Target, a DUF2283 domain-containing protein from Ignisphaera: MSESVEREARRQLVVYLDELEHAFIRYDEISDTLYINLSNEEADETLLLENNIIVHVKNNRIIGLTILDLLRRVKEA

Starting nanobody, numbered sequentially along the chain: QVQLQESGGGLVQAGGSLRLSCAGSGRTSSITVMAWFRQAPGKEREFVSSINWKSGSTVYRDSVKGRFTIARDNAANAVYLQMNSLKPEDTAVYYCAAIFGSPFGLYWGQGTQVTVSS

Predicted complex (target, then binder):
């Protein structure tokens, strides 16, 4: 199958700037995980990307991000 | 709170099979995705497979597609990873993860070692 590029790589999602502007950001030191909450709605889709970013989606709109291994990745970059 | 307990790891010869299990307890009704990650020595933890808890939709890392199968058992409140045609490069500690969709959160199990010998 060719191209694959894939479903996540080619997919377009929407971000509302007012939600981004008021996003709640929390870092969990124990798990080295960053949570960015743009909305309190329940996600209807959760996308786990190969670079350890998790995208929480509701109706094709990004409502949250979870970034695994944040400091480990920064130190190694 | 959710507690995750993995089991089923071990030593197996290349070409062999293992079945990992991950049992959840505690506040499991808010889980939206269950996933398996793995980490080999000296490497970053990497996604292996996930299953949407409500729809049953599955996702696999390309390198395991066709060899690994993730499944859930609602009655046992558990998720499984059937690993077939194992290769030495599958050697890693395998972690179960529970992902919450509101508020967003993530819980890890303690990990189970899988070692594939040639």
């Amino acid at each position: 199958m060719s191209e694959s590029v894939e479903r996540e790589a080619r997919r377009q999602l929407v971000v509302y700037l007012d939600e981004l502007e008021h996003a709640f950001i929390r870092y969990d030191e124990i798990s080295d995980t960053l949570y960015i909450n743009l909305s309190n709605e329940e996600a209807d889709e959760t996308l786990l990307l190969e670079n350890n970013i998790i995208v929480h989606v509701k109706n094709n709109r990004i409502i949250g991000l979870t970034i695994l291994d944040l400091l480990r990745r920064v130190k190694e970059a | 709170q959710v507690q995750l307990q993995e089991s089923g790891g071990g030593l197996v010869q290349a070409g062999g099979s293992l079945r990992l299990s991950c049992a959840g307890s505690g506040r499991t009704s808010s889980i939206t995705v269950m996933a398996w990650f793995r980490q080999a020595p000296g490497k970053e933890r990497e996604f292996v497979s996930s299953i949407n808890w409500k729809s049953g939709s599955t996702v696999y890392r390309d390198s395991v597609k066709g060899r690994f199968t993730i499944a859930r058992d609602n009655a046992a409140n558990a998720v499984y990873l059937q690993m077939n045609s194992l290769k030495p490069e599958d050697t890693a500690v395998y972690y179960c993860a529970a992902i919450f969709g509101s508020p967003f959160g993530l819980y890890w199990g303690q990990g189970t070692q899988v070692t594939v010998s040639s």

The site lay mainly on the target's strands, where Tyr35, Leu48, Ile54, Ile63 and Leu68 offered hydrophobic surface. It was bordered by an acidic loop containing Glu41 and Glu42 and by a helix carrying Arg72, Arg73 and Glu76. The nanobody met it with CDR3, parts of CDR1 and CDR2, and framework residues. All structures and effects below came from a structure prediction model and may not match real binding.

The first mutant, G101F with S102D in CDR3, ranked far worse than the starting design. Binder Gly101 had lain close to target Glu41, Glu42 and Ala43, while Ser102 had hydrogen-bonded to the target's Asn40 backbone. The mutant could not be placed reliably. A bulky ring may have crowded this acidic loop, or the aspartate may have been repelled by it.

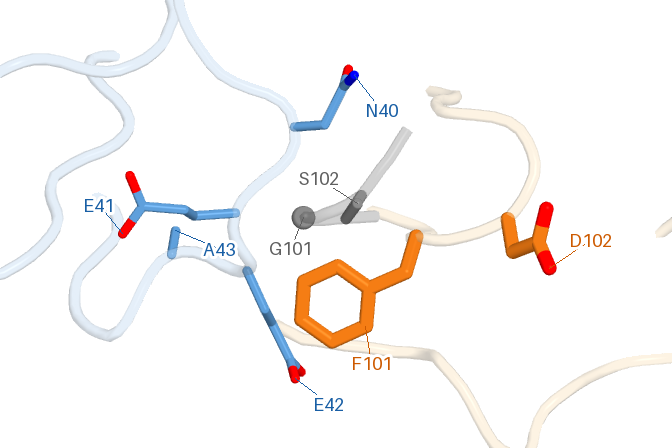
G101F and S102D overlaid on the earlier pose beside Asn40 to Ala43, with old side chains gray, new ones orange and target residues blue. Only one of the repeated predictions is pictured each time, with dashes for its possible hydrogen bonds; the text counts only contacts that most of the models share.

F104Y with L106E, also in CDR3, was predicted to diminish binding. Binder Phe104 had rested against target Asn37, His56, Ile63 and Gly64, and Leu106 against Tyr35. No dependable pose emerged, possibly because a hydroxyl and a carboxylate are costly to bury.

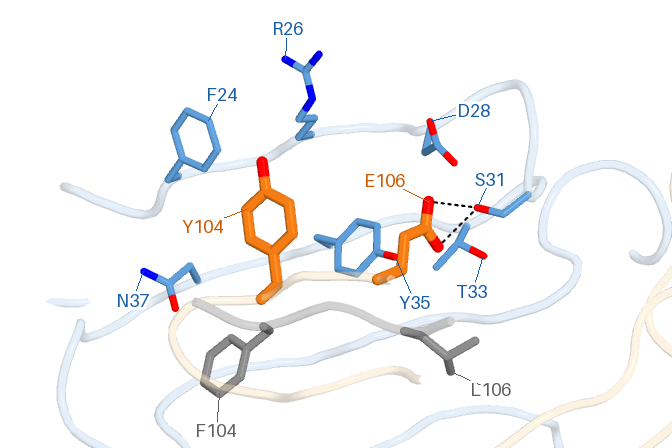
F104Y and L106E with target residues including Arg26, Tyr35 and Asn37.

With N52D in CDR2 and L106V, predicted affinity increased greatly, and this mutant became the working design. Binder position 52 made no stable contact before or after. Val106 kept the backbone hydrogen bond to target Tyr35 but packed against Leu68 instead, which may suit a shorter, branched side chain. Binder Glu44 gained a salt bridge to target Arg73, although Lys54 lost its own to Glu42. Neither change was tested alone.

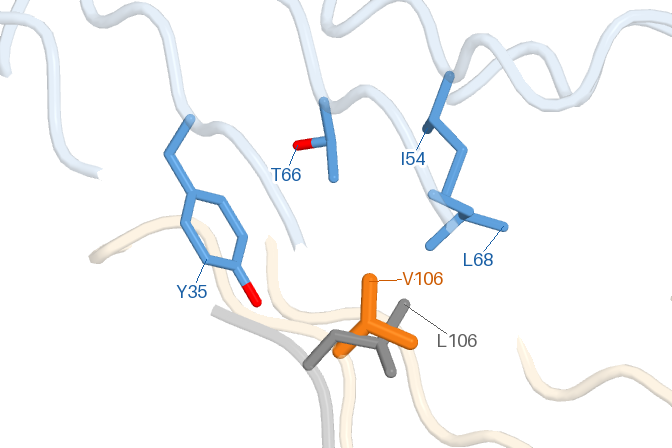
L106V with target Tyr35, Ile54, Thr66 and Leu68.

A35S in CDR1 with G105D in CDR3 ranked worse. Binder Ser35, like the alanine, only grazed target Leu48. Asp105 formed a salt bridge with target Arg26, but Phe104 lost its backbone hydrogen bond to that arginine, Val106 left Leu68, and the Glu44 salt bridge disappeared. The new charge pair apparently did not make up for these losses.

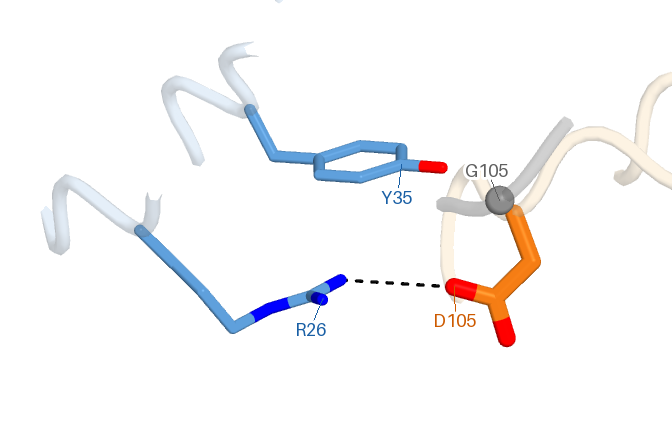
G105D with target Arg26 and Tyr35.

The combination of F104I and V106E was predicted to be harmful. The pose shifted, and binder Ile104 touched only His56 of the target patch that phenylalanine had covered. Glu106 hydrogen-bonded to and packed against target Tyr35 but gave up Leu68. Both changes plausibly weakened hydrophobic packing.

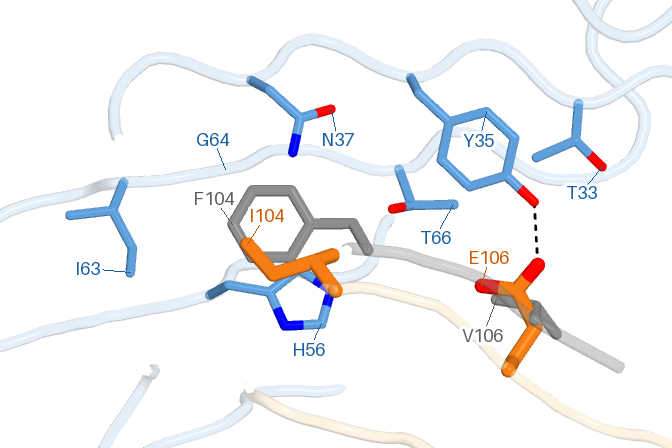
F104I and V106E with target residues including Tyr35, Asn37, His56 and Ile63.

G101N with S102K left the ranking essentially unchanged. Binder Asn101 still hydrogen-bonded to the target's Ala43 backbone, as glycine had, and added packing on Glu42 and Ala43. Lys102 lay against Glu42 as serine had, without forming a salt bridge. The acidic loop thus seemed to accept these polar residues without rewarding them.

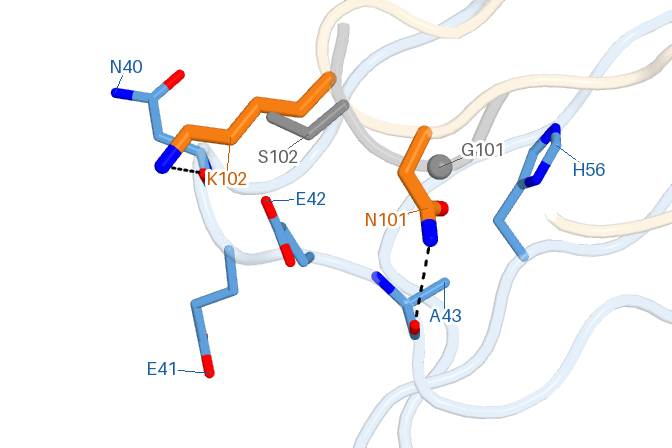
G101N and S102K with target Asn40 to Ala43 and His56.

Predicted affinity decreased sharply for S50R in CDR2 with F104Y, and the pose was uncertain. Binder Ser50 had sat at the edge of target Leu48, an unpromising place for a long, charged side chain. Tyr104 again accompanied an unreliable pose, suggesting that the Phe104 site tolerated a hydroxyl poorly, although either change could have been responsible.

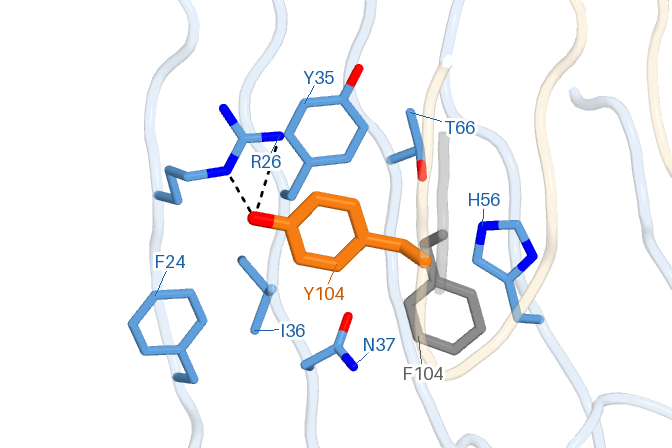
F104Y with target residues including Arg26, Tyr35, Asn37 and His56.

S30K in CDR1 with G105P was predicted to be harmless but brought no gain. Binder Lys30 lost the serine's faint contact with target Glu42, and Pro105 brushed Tyr35 as glycine had. Binder Ser50 regained packing on Leu48, perhaps offsetting the loss of Phe104's hydrogen bond to Arg26 and of Val106's contact with Leu68.

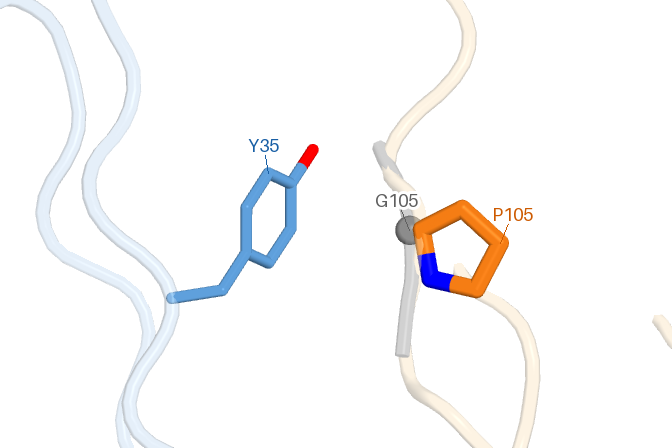
G105P beside target Tyr35.

F100I and G101L, neighbors in CDR3, together ranked far worse and gave no trustworthy pose. Binder Phe100 had scarcely contacted target His56, whereas Gly101 had made a backbone-to-backbone hydrogen bond with Ala43. As with Phe101, a large hydrophobic residue may have fitted badly where the chains ran so close.

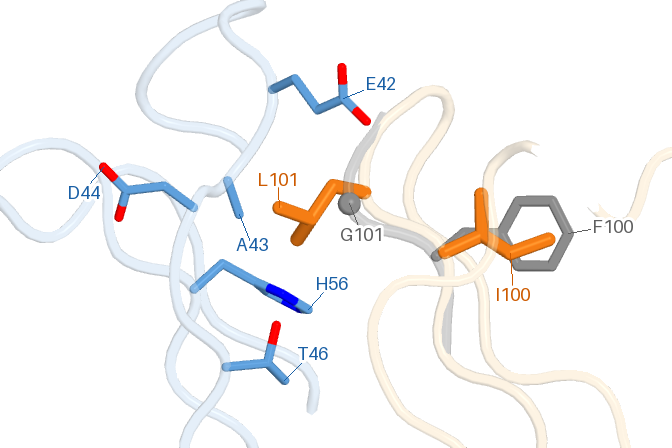
G101L and F100I overlaid on the earlier pose, with target Glu42, Ala43, Asp44, Thr46 and His56.

V33A in CDR1 with S102W was predicted to boost binding, and both were carried into the working design. Binder Ala33 kept contact with target Thr46 but released Leu48. Trp102 spread across target Asn40, Glu41 and Glu42, where serine had reached only Glu42. Binder Asp52 now hydrogen-bonded to the Thr46 backbone, while Phe47 packed on Glu50 and Ser50 on Leu48. The broad ring and a closer approach allowed by alanine may both have contributed.

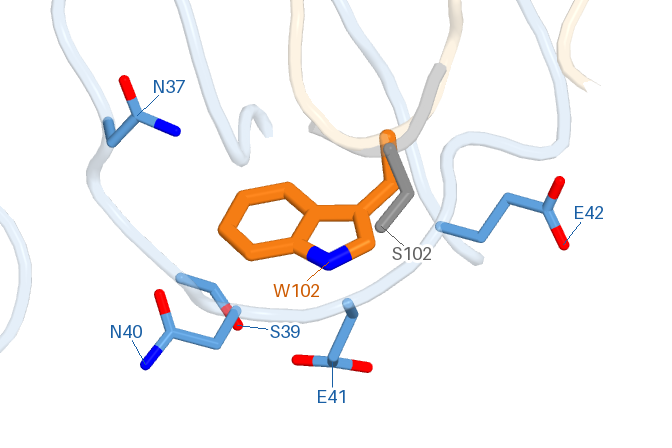
S102W with target Asn37 and Ser39 to Glu42.

For S57R in CDR2 with F104P, predicted affinity decreased. Binder position 57, previously without stable contacts, gained a salt bridge to target Glu45 but also approached the like-charged Arg11. Pro104 retained Arg26, Tyr35 and Asn37 yet no longer reached His56, Ile63 or Gly64, and Gly101 lost its bond to Ala43. Proline probably filled too little of this site.

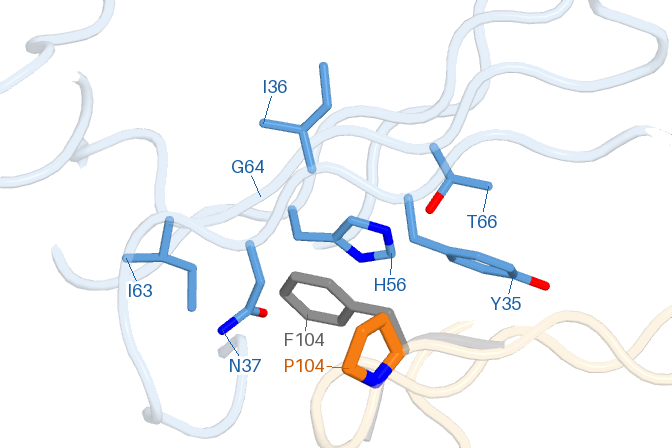
F104P with target residues including Tyr35, Asn37, His56, Ile63 and Gly64.

F100L with W102F ranked about level with the working design. Binder Leu100 remained marginal to target His56, and Phe102 covered the same stretch, Asn40 to Glu42, as tryptophan. A single aromatic ring appeared sufficient there.

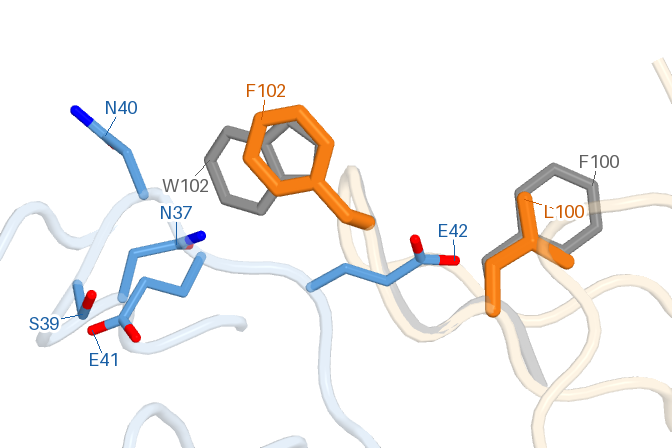
W102F and F100L with target Asn37 and Ser39 to Glu42.

A33H with S57R was predicted to diminish binding greatly. Binder His33 reached target Leu48 and hydrogen-bonded to the Thr46 backbone, but Asp52 lost its bond to that backbone and Ile99 lost its packing on Thr46. Arg57 only skimmed target Glu45. The larger histidine may have displaced its neighbors, although Arg57 was also present in the earlier decline.

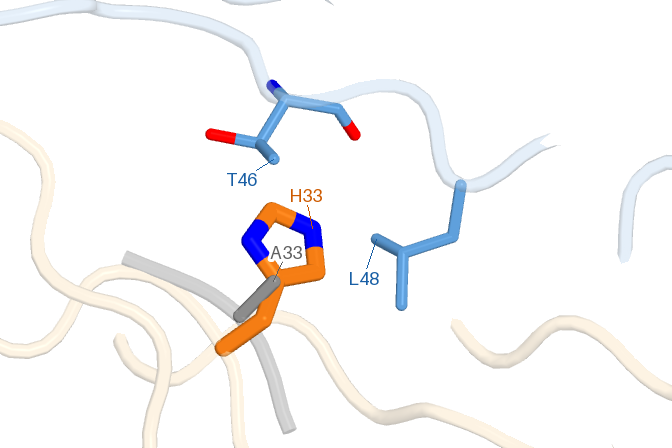
A33H with target Thr46 and Leu48.

T32S in CDR1 and I99V in CDR3 were jointly predicted to be helpful, and this mutant became the working design. Binder Ser32 preserved the threonine's hydrogen bond to target Thr46. Val99 still packed on target Thr46 and Ile54 but no longer on Leu48. Each change removed one carbon, perhaps easing a tight fit, but the contacts did not explain the gain.

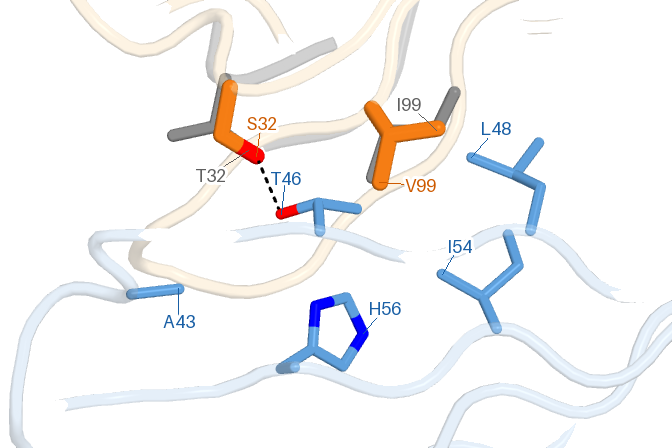
I99V and T32S with target Ala43, Thr46, Leu48, Ile54 and His56.

W102Y with G105D made no appreciable difference to predicted affinity. Binder Tyr102 lay along the same target loop residues as tryptophan. Asp105 hydrogen-bonded to target Tyr35, which glycine had hardly touched, while Phe104 lost its packing on that tyrosine. One contact seemed to have been traded for another.

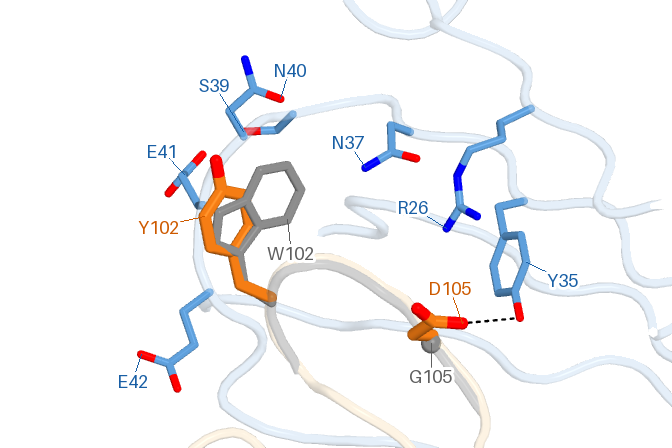
W102Y and G105D with target Arg26, Tyr35, Asn37 and Ser39 to Glu42.

D52Q with G101L ranked far worse. Both new binder residues kept their hydrogen bonds to the target backbone and added packing, Gln52 on Thr46 and Leu101 on Ala43. However, binder Phe104 lost Arg26 and Tyr35, Lys54 left Asp44, and Arg45 approached the like-charged target Arg72. Leucine may have pushed CDR3 out of position, though a role for glutamine could not be excluded.

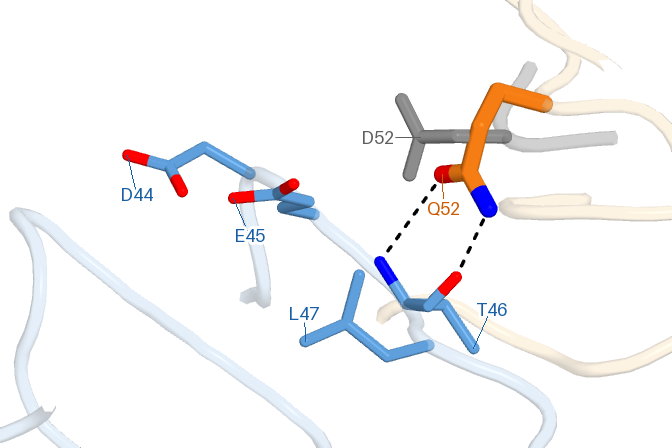
D52Q with target Asp44 to Leu47.

The best design overall carried T32S, V33A, N52D, I99V, S102W and L106V. It ranked far better than the start and had a confidently predicted interface.

Final sequence: QVQLQESGGGLVQAGGSLRLSCAGSGRTSSISAMAWFRQAPGKEREFVSSIDWKSGSTVYRDSVKGRFTIARDNAANAVYLQMNSLKPEDTAVYYCAAVFGWPFGVYWGQGTQVTVSS

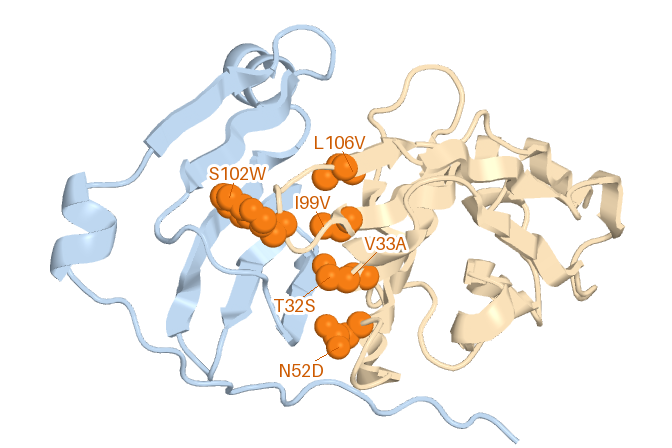
The final complex, with the target pale blue, the binder pale orange and side chains that differ from the start as orange spheres.

The predictions favored a binder that covered the target's strands with well-fitted hydrophobic residues. Binder Phe104 lay against target Tyr35, Asn37, His56, Ile63 and Gly64, and every mutant replacing it ranked worse. Val106 and framework Phe37, Phe47 and Trp108 together covered target Leu48 and Leu68, while framework Arg45 paired with Asp69. Around target Thr46, compact binder residues were favored: Ala33 and Val99 for packing, Ser32 and Asp52 for hydrogen bonds. Along the acidic loop, the preference was for glycine or asparagine at binder position 101 and an aromatic ring at 102.

Mutants with bulky hydrophobic residues at 101, histidine at 33, glutamate at 106 or arginine at 50 or 57 were disfavored, and a new salt bridge did not ensure a better ranking. Because all changes came in pairs, these preferences remained inferences about individual positions.